The binder covers the N-terminal strands and loops of an SMP-30/gluconolactonase/LRE family protein from Actinomycetes, along with a few residues further down the chain. This surface mixes nonpolar side chains, acidic groups and exposed backbone. The binder has 81 residues, with four strands followed by a helix.

Target sequence: MTIEMIADGLGFTEGPAYLPDGRVAVASVSHGCVYIMDPGGGSPERIDTGGGPNGLCVGSDGSIYVAQNGGNFGADATAGPGVQVIRDGRVDFLAEGMDAPNDLVLGPDGRLWVTDTRAEMDFFHPDESKPVMAVDR

Starting binder: SPYRPVGVRRRKRTLTVEGHTVTLSDVIVPFEGEPSVVATVVRLNATGESLIFIAPTDDFEEYKRELLARLPEIARELARR

All structures here are computed, and each verdict on binding comes from scoring a predicted interface, with nothing measured. Every round alters the binder in the best design so far and is compared with that design.

## Round 1: Position 66

Glu66, in the binder's helix, just grazes target Met1 and Ile3. What happens with leucine in place of Glu66?

The design ranks worse, and glutamate stays. The model cannot place this binder with confidence, so there are no reliable contacts to explain the drop.

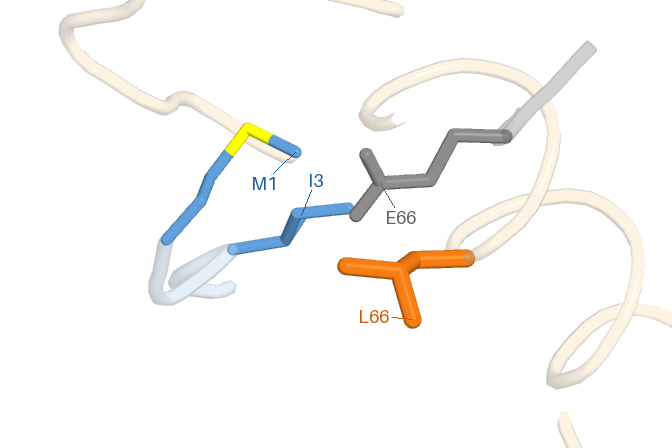
Leucine in place of Glu66 near target Met1 and Ile3, with the old side chain gray, the new one orange and target residues blue. The close-ups each come from a single predicted structure, whose polar contacts are dashed; a bond that most other predictions lack is treated as absent in the text.

## Round 2: Position 54

Ile54, on the binder's fourth strand, forms a backbone hydrogen bond with target Glu4 and rests against Ile6 and Pro39. How does tyrosine in place of Ile54 fare?

Predicted affinity rises sharply, and the substitution is carried forward. Tyrosine keeps those contacts and also reaches target Val24. Its larger ring probably covers more of this nonpolar patch.

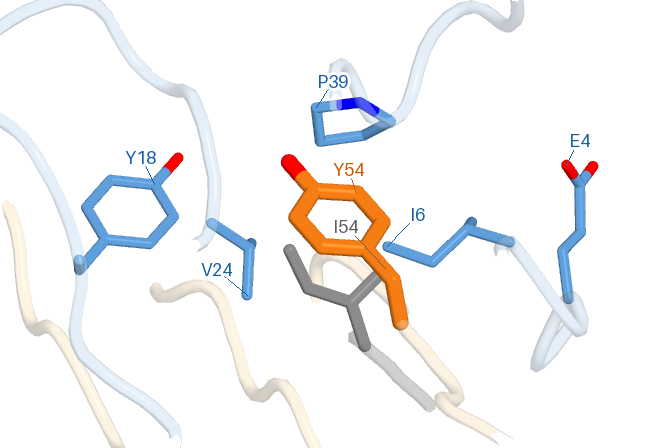
Tyrosine in place of Ile54, with target Glu4, Ile6, Tyr18, Val24 and Pro39.

## Round 3: Positions 41 and 51

Binder Val41, on the third strand, touches target Pro16, while Leu51, on the fourth, touches target Asp8. What follows from isoleucine in place of Val41 together with serine in place of Leu51?

The pair ranks better, and both are kept. Ile41 spans target Thr13, Glu14, Pro16 and Val26. Ser51 meets target Met5, and binder Ser50 gains a hydrogen bond to the target's Gly11 backbone. Fuller packing may help, as may removing a greasy group from beside an acid, but neither substitution can be credited alone.

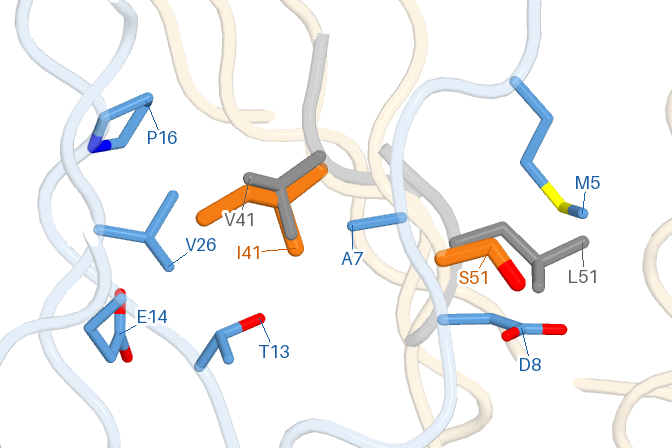
Isoleucine in place of Val41 and serine in place of Leu51, with target Met5, Asp8, Thr13, Glu14, Pro16 and Val26.

## Round 4: Position 10

Arg10, on the binder's first strand, forms a salt bridge with target Asp103 and hydrogen bonds to the backbone of Leu56 and Leu104. What does methionine in place of Arg10 do?

Predicted affinity falls steeply, so arginine remains. Methionine, uncharged and unable to donate side-chain hydrogen bonds, finds no lasting partner. Binder Arg9 takes over the salt bridge, which suggests that charge alone cannot replace Arg10's bonds to the backbone.

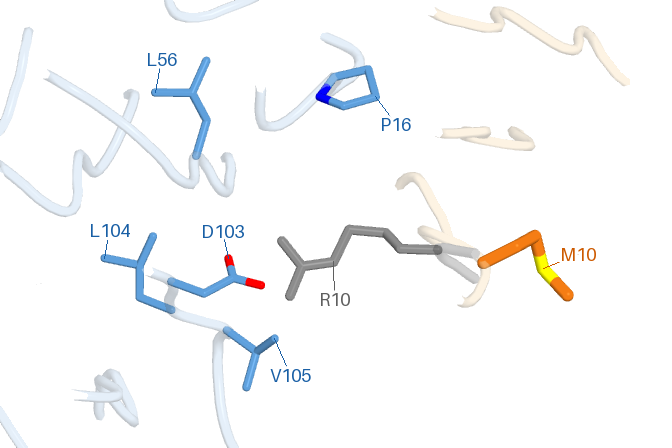
Methionine in place of Arg10, with target Leu56, Asp103 and Leu104.

## Round 5: Position 43

Arg43, on the binder's third strand, lies against target Phe12, hydrogen bonds to the Thr13 backbone and forms a salt bridge with Glu14. How does the design respond to proline in place of Arg43?

It ranks far worse and is dropped. Proline makes none of these contacts, and binder Phe31 and Val37 leave target Tyr18. Besides removing the charge, proline probably distorts the strand, since it lacks a backbone NH.

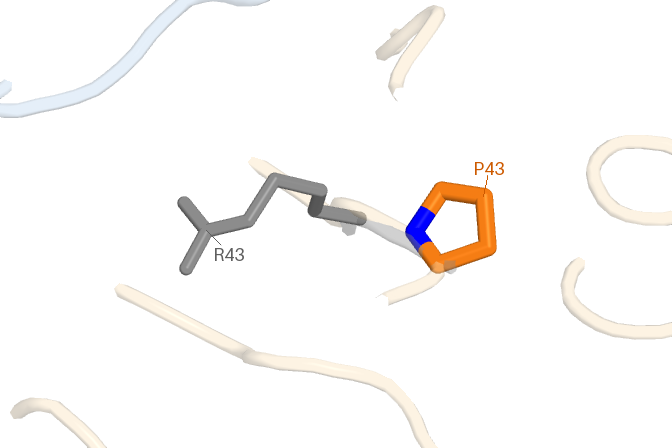
Proline in place of Arg43, with the old binder overlaid on the new pose and no target residue near enough to draw.

## Round 6: Positions 37 and 62

Binder Val37, on the third strand, touches target Tyr18, and Glu62, in the helix, touches target Met1. What comes of leucine in place of Val37 plus arginine in place of Glu62?

There is a large fall in predicted affinity, and neither is kept. Both new residues retain the old partners, but binder Phe31 loses target Tyr18 as other residues move onto it, and Tyr54 loses target Val24. Leucine may crowd the area, though the charge reversal could also be responsible.

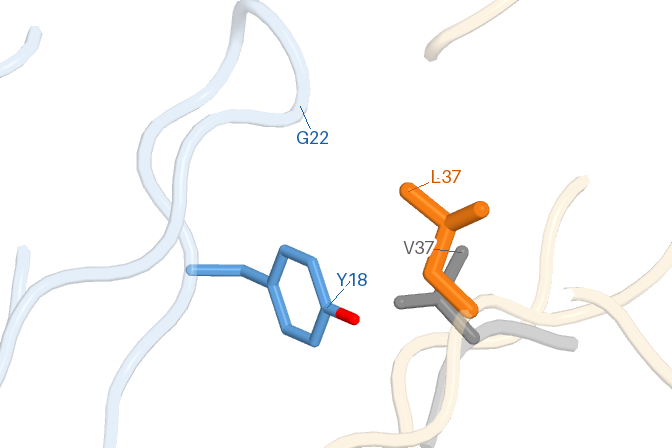
Leucine in place of Val37, with target Tyr18 and Gly22.

## Round 7: Position 54

Binder Tyr54 bonds to the backbone of target Glu4 and covers Ile6, Val24 and Pro39. What is the effect of glutamine in place of Tyr54?

The result ranks far worse, so tyrosine stays. Glutamine keeps the backbone bond, Ile6 and Pro39 but misses Val24, and binder Phe31 and Val37 come off target Tyr18. A flexible polar side chain seems a poor replacement for a broad ring on this patch.

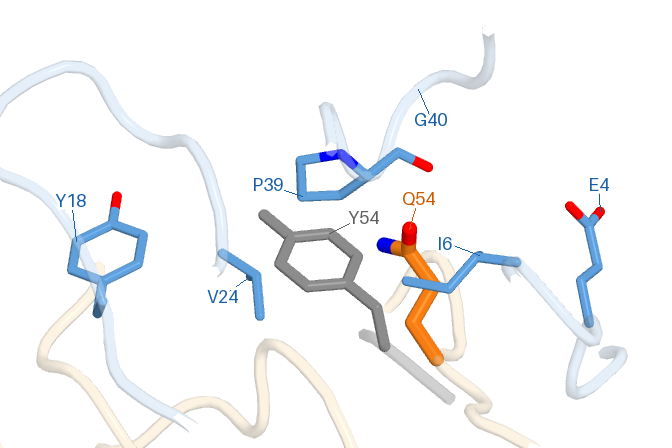
Glutamine in place of Tyr54, with target Glu4, Ile6, Tyr18, Val24 and Pro39.

## Round 8: Positions 12 and 81

Binder Lys12, on the first strand, forms a salt bridge with target Glu14. Arg81, at the binder's end, lies against target Asp8 and forms another. Where do alanine in place of Lys12 and phenylalanine in place of Arg81 leave the design?

It ranks far worse and is set aside. No trustworthy bound arrangement emerges. Removing positive partners for the target's acids is a plausible cause, but the two substitutions cannot be separated.

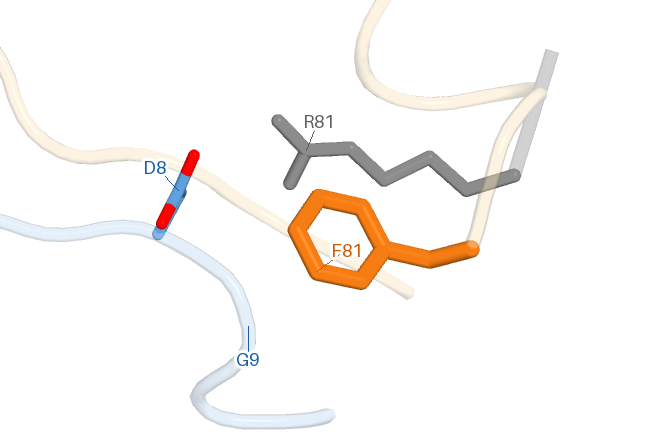
Phenylalanine in place of Arg81, with target Asp8 and Gly9.

## Round 9: Position 70

Arg70, in the binder's helix, hydrogen bonds to the backbone of target Ile3. What changes with histidine in place of Arg70?

Predicted affinity falls a long way, and arginine is retained. Histidine holds no stable contact, probably because it is too short. Binder Tyr63 also loses target Met1, and Arg10 loses its bond to target Leu104.

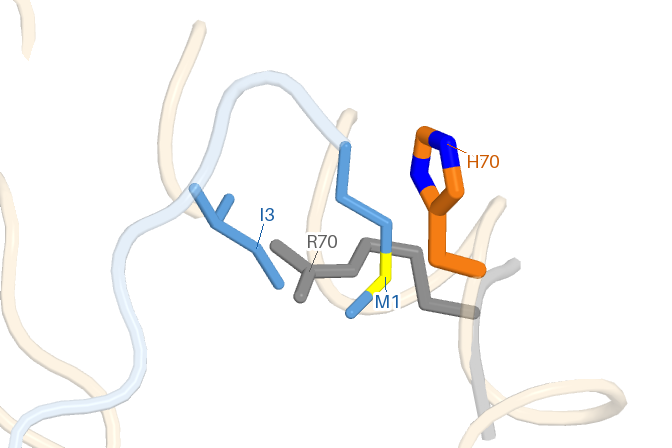
Histidine in place of Arg70, with target Met1 and Ile3.

## Round 10: Position 49

Glu49, on the binder's fourth strand, has no consistent contact with the target. How does glycine in place of Glu49 compare?

The ranking is about level, and the substitution is not adopted. Glycine only brushes target Gly11, so the glutamate side chain appears to add little.

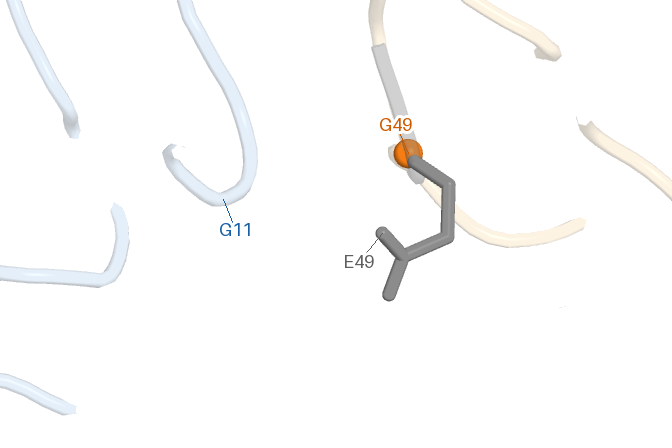
Glycine in place of Glu49, with target Gly11.

## Round 11: Position 39

Ala39, on the binder's third strand, touches target Val24. What does valine in place of Ala39 bring?

Predicted affinity rises, making this the best design so far. Valine touches target Pro16 as well as Val24, and binder Ile52 gains target Val26, though Leu67 eases off target Ile3. The added methyl groups likely fill a nonpolar gap, and valine's branched shape suits a strand.

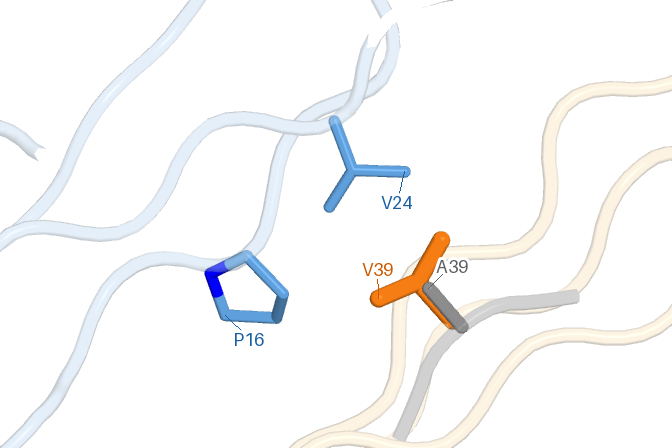
Valine in place of Ala39, with target Pro16 and Val24.

## Round 12: Position 53

Phe53, on the binder's fourth strand, rests against target Ile3 and Met5. What happens with histidine in place of Phe53?

Predicted affinity hardly moves, and phenylalanine stays. Histidine keeps Met5 but loses Ile3. Binder Arg70 now leans on that residue, which may compensate.

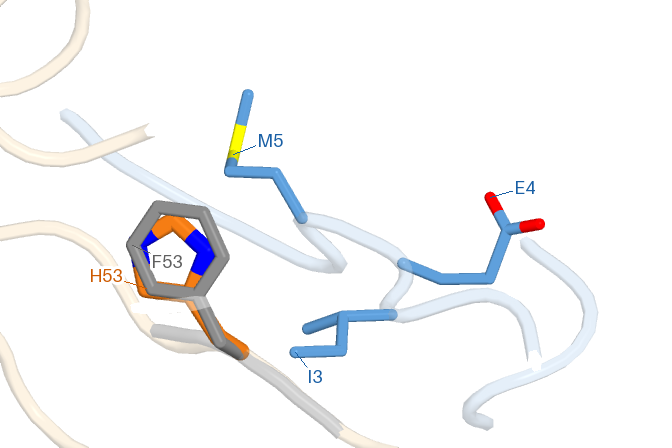
Histidine in place of Phe53, with target Ile3, Glu4 and Met5.

## Round 13: Position 67

Leu67, in the binder's helix, now only skims target Ile3. How does arginine in place of Leu67 do?

The two designs rank about the same, so leucine is kept. Arginine's contact with Ile3 is equally faint, suggesting a peripheral position. Binder Tyr54 loses target Val24 here without a clear penalty, so that contact alone may not explain tyrosine's advantage.

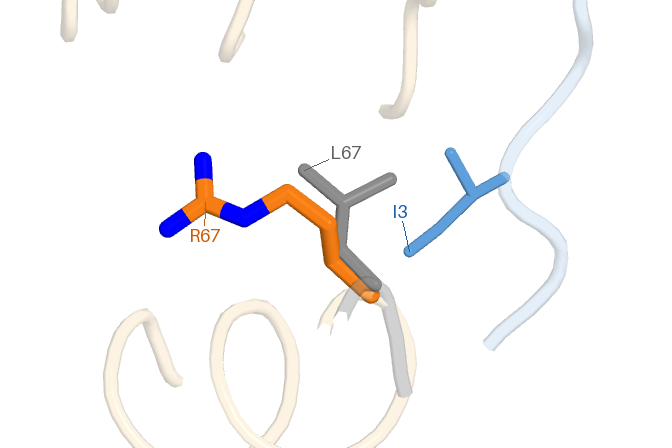
Arginine in place of Leu67, with target Ile3.

## Round 14: Position 52

Ile52, on the binder's fourth strand, pairs with the backbone of target Ile6 and Ala7, while its side chain meets Ile6, Val26 and Met37. What results from glycine in place of Ile52?

This version ranks worse and is discarded. The backbone bonds survive, but the side-chain packing is gone. Binder Ile41 picks up target Leu10 and Met37, apparently too little to make up the loss, and binder Tyr3 loses contacts along target Tyr18 to Pro20.

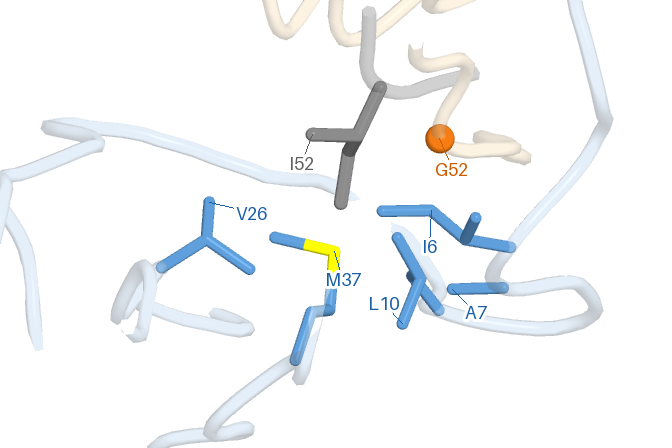
Glycine in place of Ile52, with target Ile6, Ala7, Leu10, Val26 and Met37.

## Round 15: Position 66

In the best design so far, the binder's helical Glu66 lies against target Ile3. What about glutamine in place of Glu66?

Predicted affinity is essentially unchanged, and glutamate remains. Glutamine lightly touches target Met1 and Ile3. Given the earlier result with leucine, the position may prefer a polar residue without needing a charge.

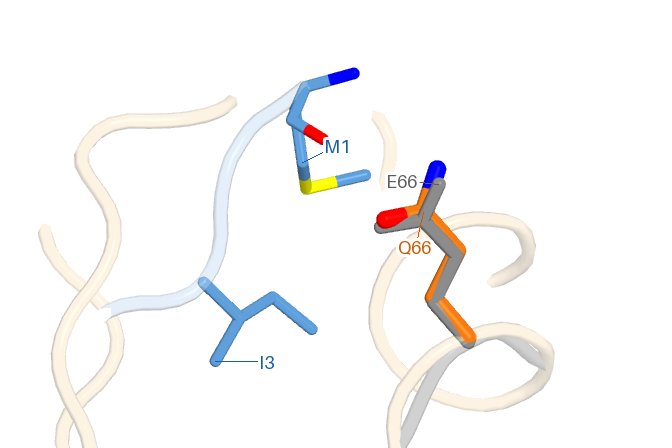
Glutamine in place of Glu66, with target Met1 and Ile3.

## Round 16: Positions 41 and 54

Binder Ile41 touches target Thr13, Glu14, Pro16 and Val26, while Tyr54 bonds to the target's Glu4 backbone and covers Ile6, Val24 and Pro39. How do valine in place of Ile41 and threonine in place of Tyr54 fare together?

They rank far worse, and neither is carried forward. Valine loses Glu14 and Val26, and threonine loses Val24 and Pro39. Both smaller side chains probably leave gaps, though the share of each is unknown.

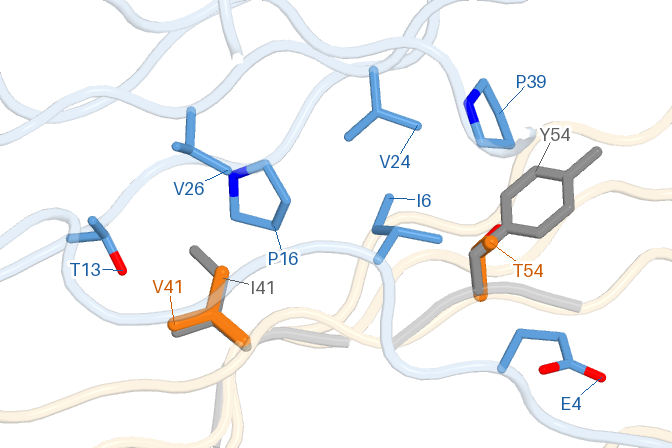
Valine in place of Ile41 and threonine in place of Tyr54, with target Ile6, Glu14, Pro16, Val24, Val26 and Pro39.

## What the target wants

The best design overall comes from round 11 and carries Val39, Ile41, Ser51 and Tyr54. It ranks far better than the start, and its interface is predicted with confidence.

Final binder: SPYRPVGVRRRKRTLTVEGHTVTLSDVIVPFEGEPSVVVTIVRLNATGESSIFYAPTDDFEEYKRELLARLPEIARELARR

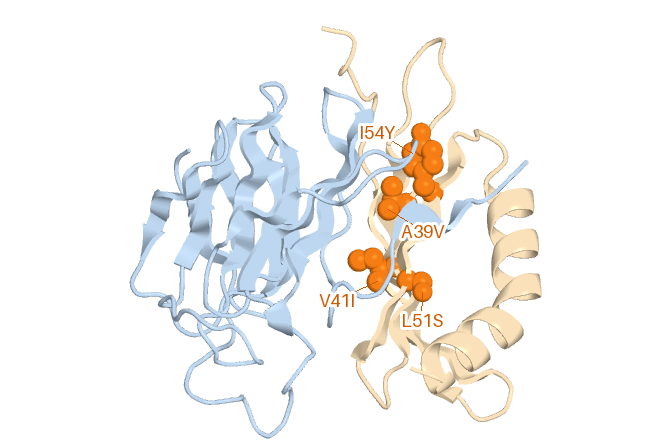
The whole final complex, with the target pale blue, the binder pale orange and the side chains that differ from the start as orange spheres.

The predictions favor a binder strand that pairs with the backbone of target Glu4, Ile6 and Ala7, supported by well-fitted nonpolar side chains. These are an aromatic ring at binder position 54 over target Ile6, Val24 and Pro39, isoleucine at 52 against target Val26 and Met37, and valine at 39 beside target Pro16. Isoleucine at 41 and serine at 51 are favored as a pair.

Around this core, the predictions favor arginine at binder positions 10, 43 and 70, where it reaches the target's backbone and, at 10 and 43, also pairs with target Asp103 and Glu14. Binder Lys12 and Arg81 look worth keeping, as do Val37 and Glu62, although each pair was only changed together. Positions 49, 53 and 67 tolerate the replacements tried, and 66 accepts glutamine.

The changes to avoid, by these predictions, are shrinking the core side chains, removing the basic anchors, and placing proline at binder position 43 or leucine at 66.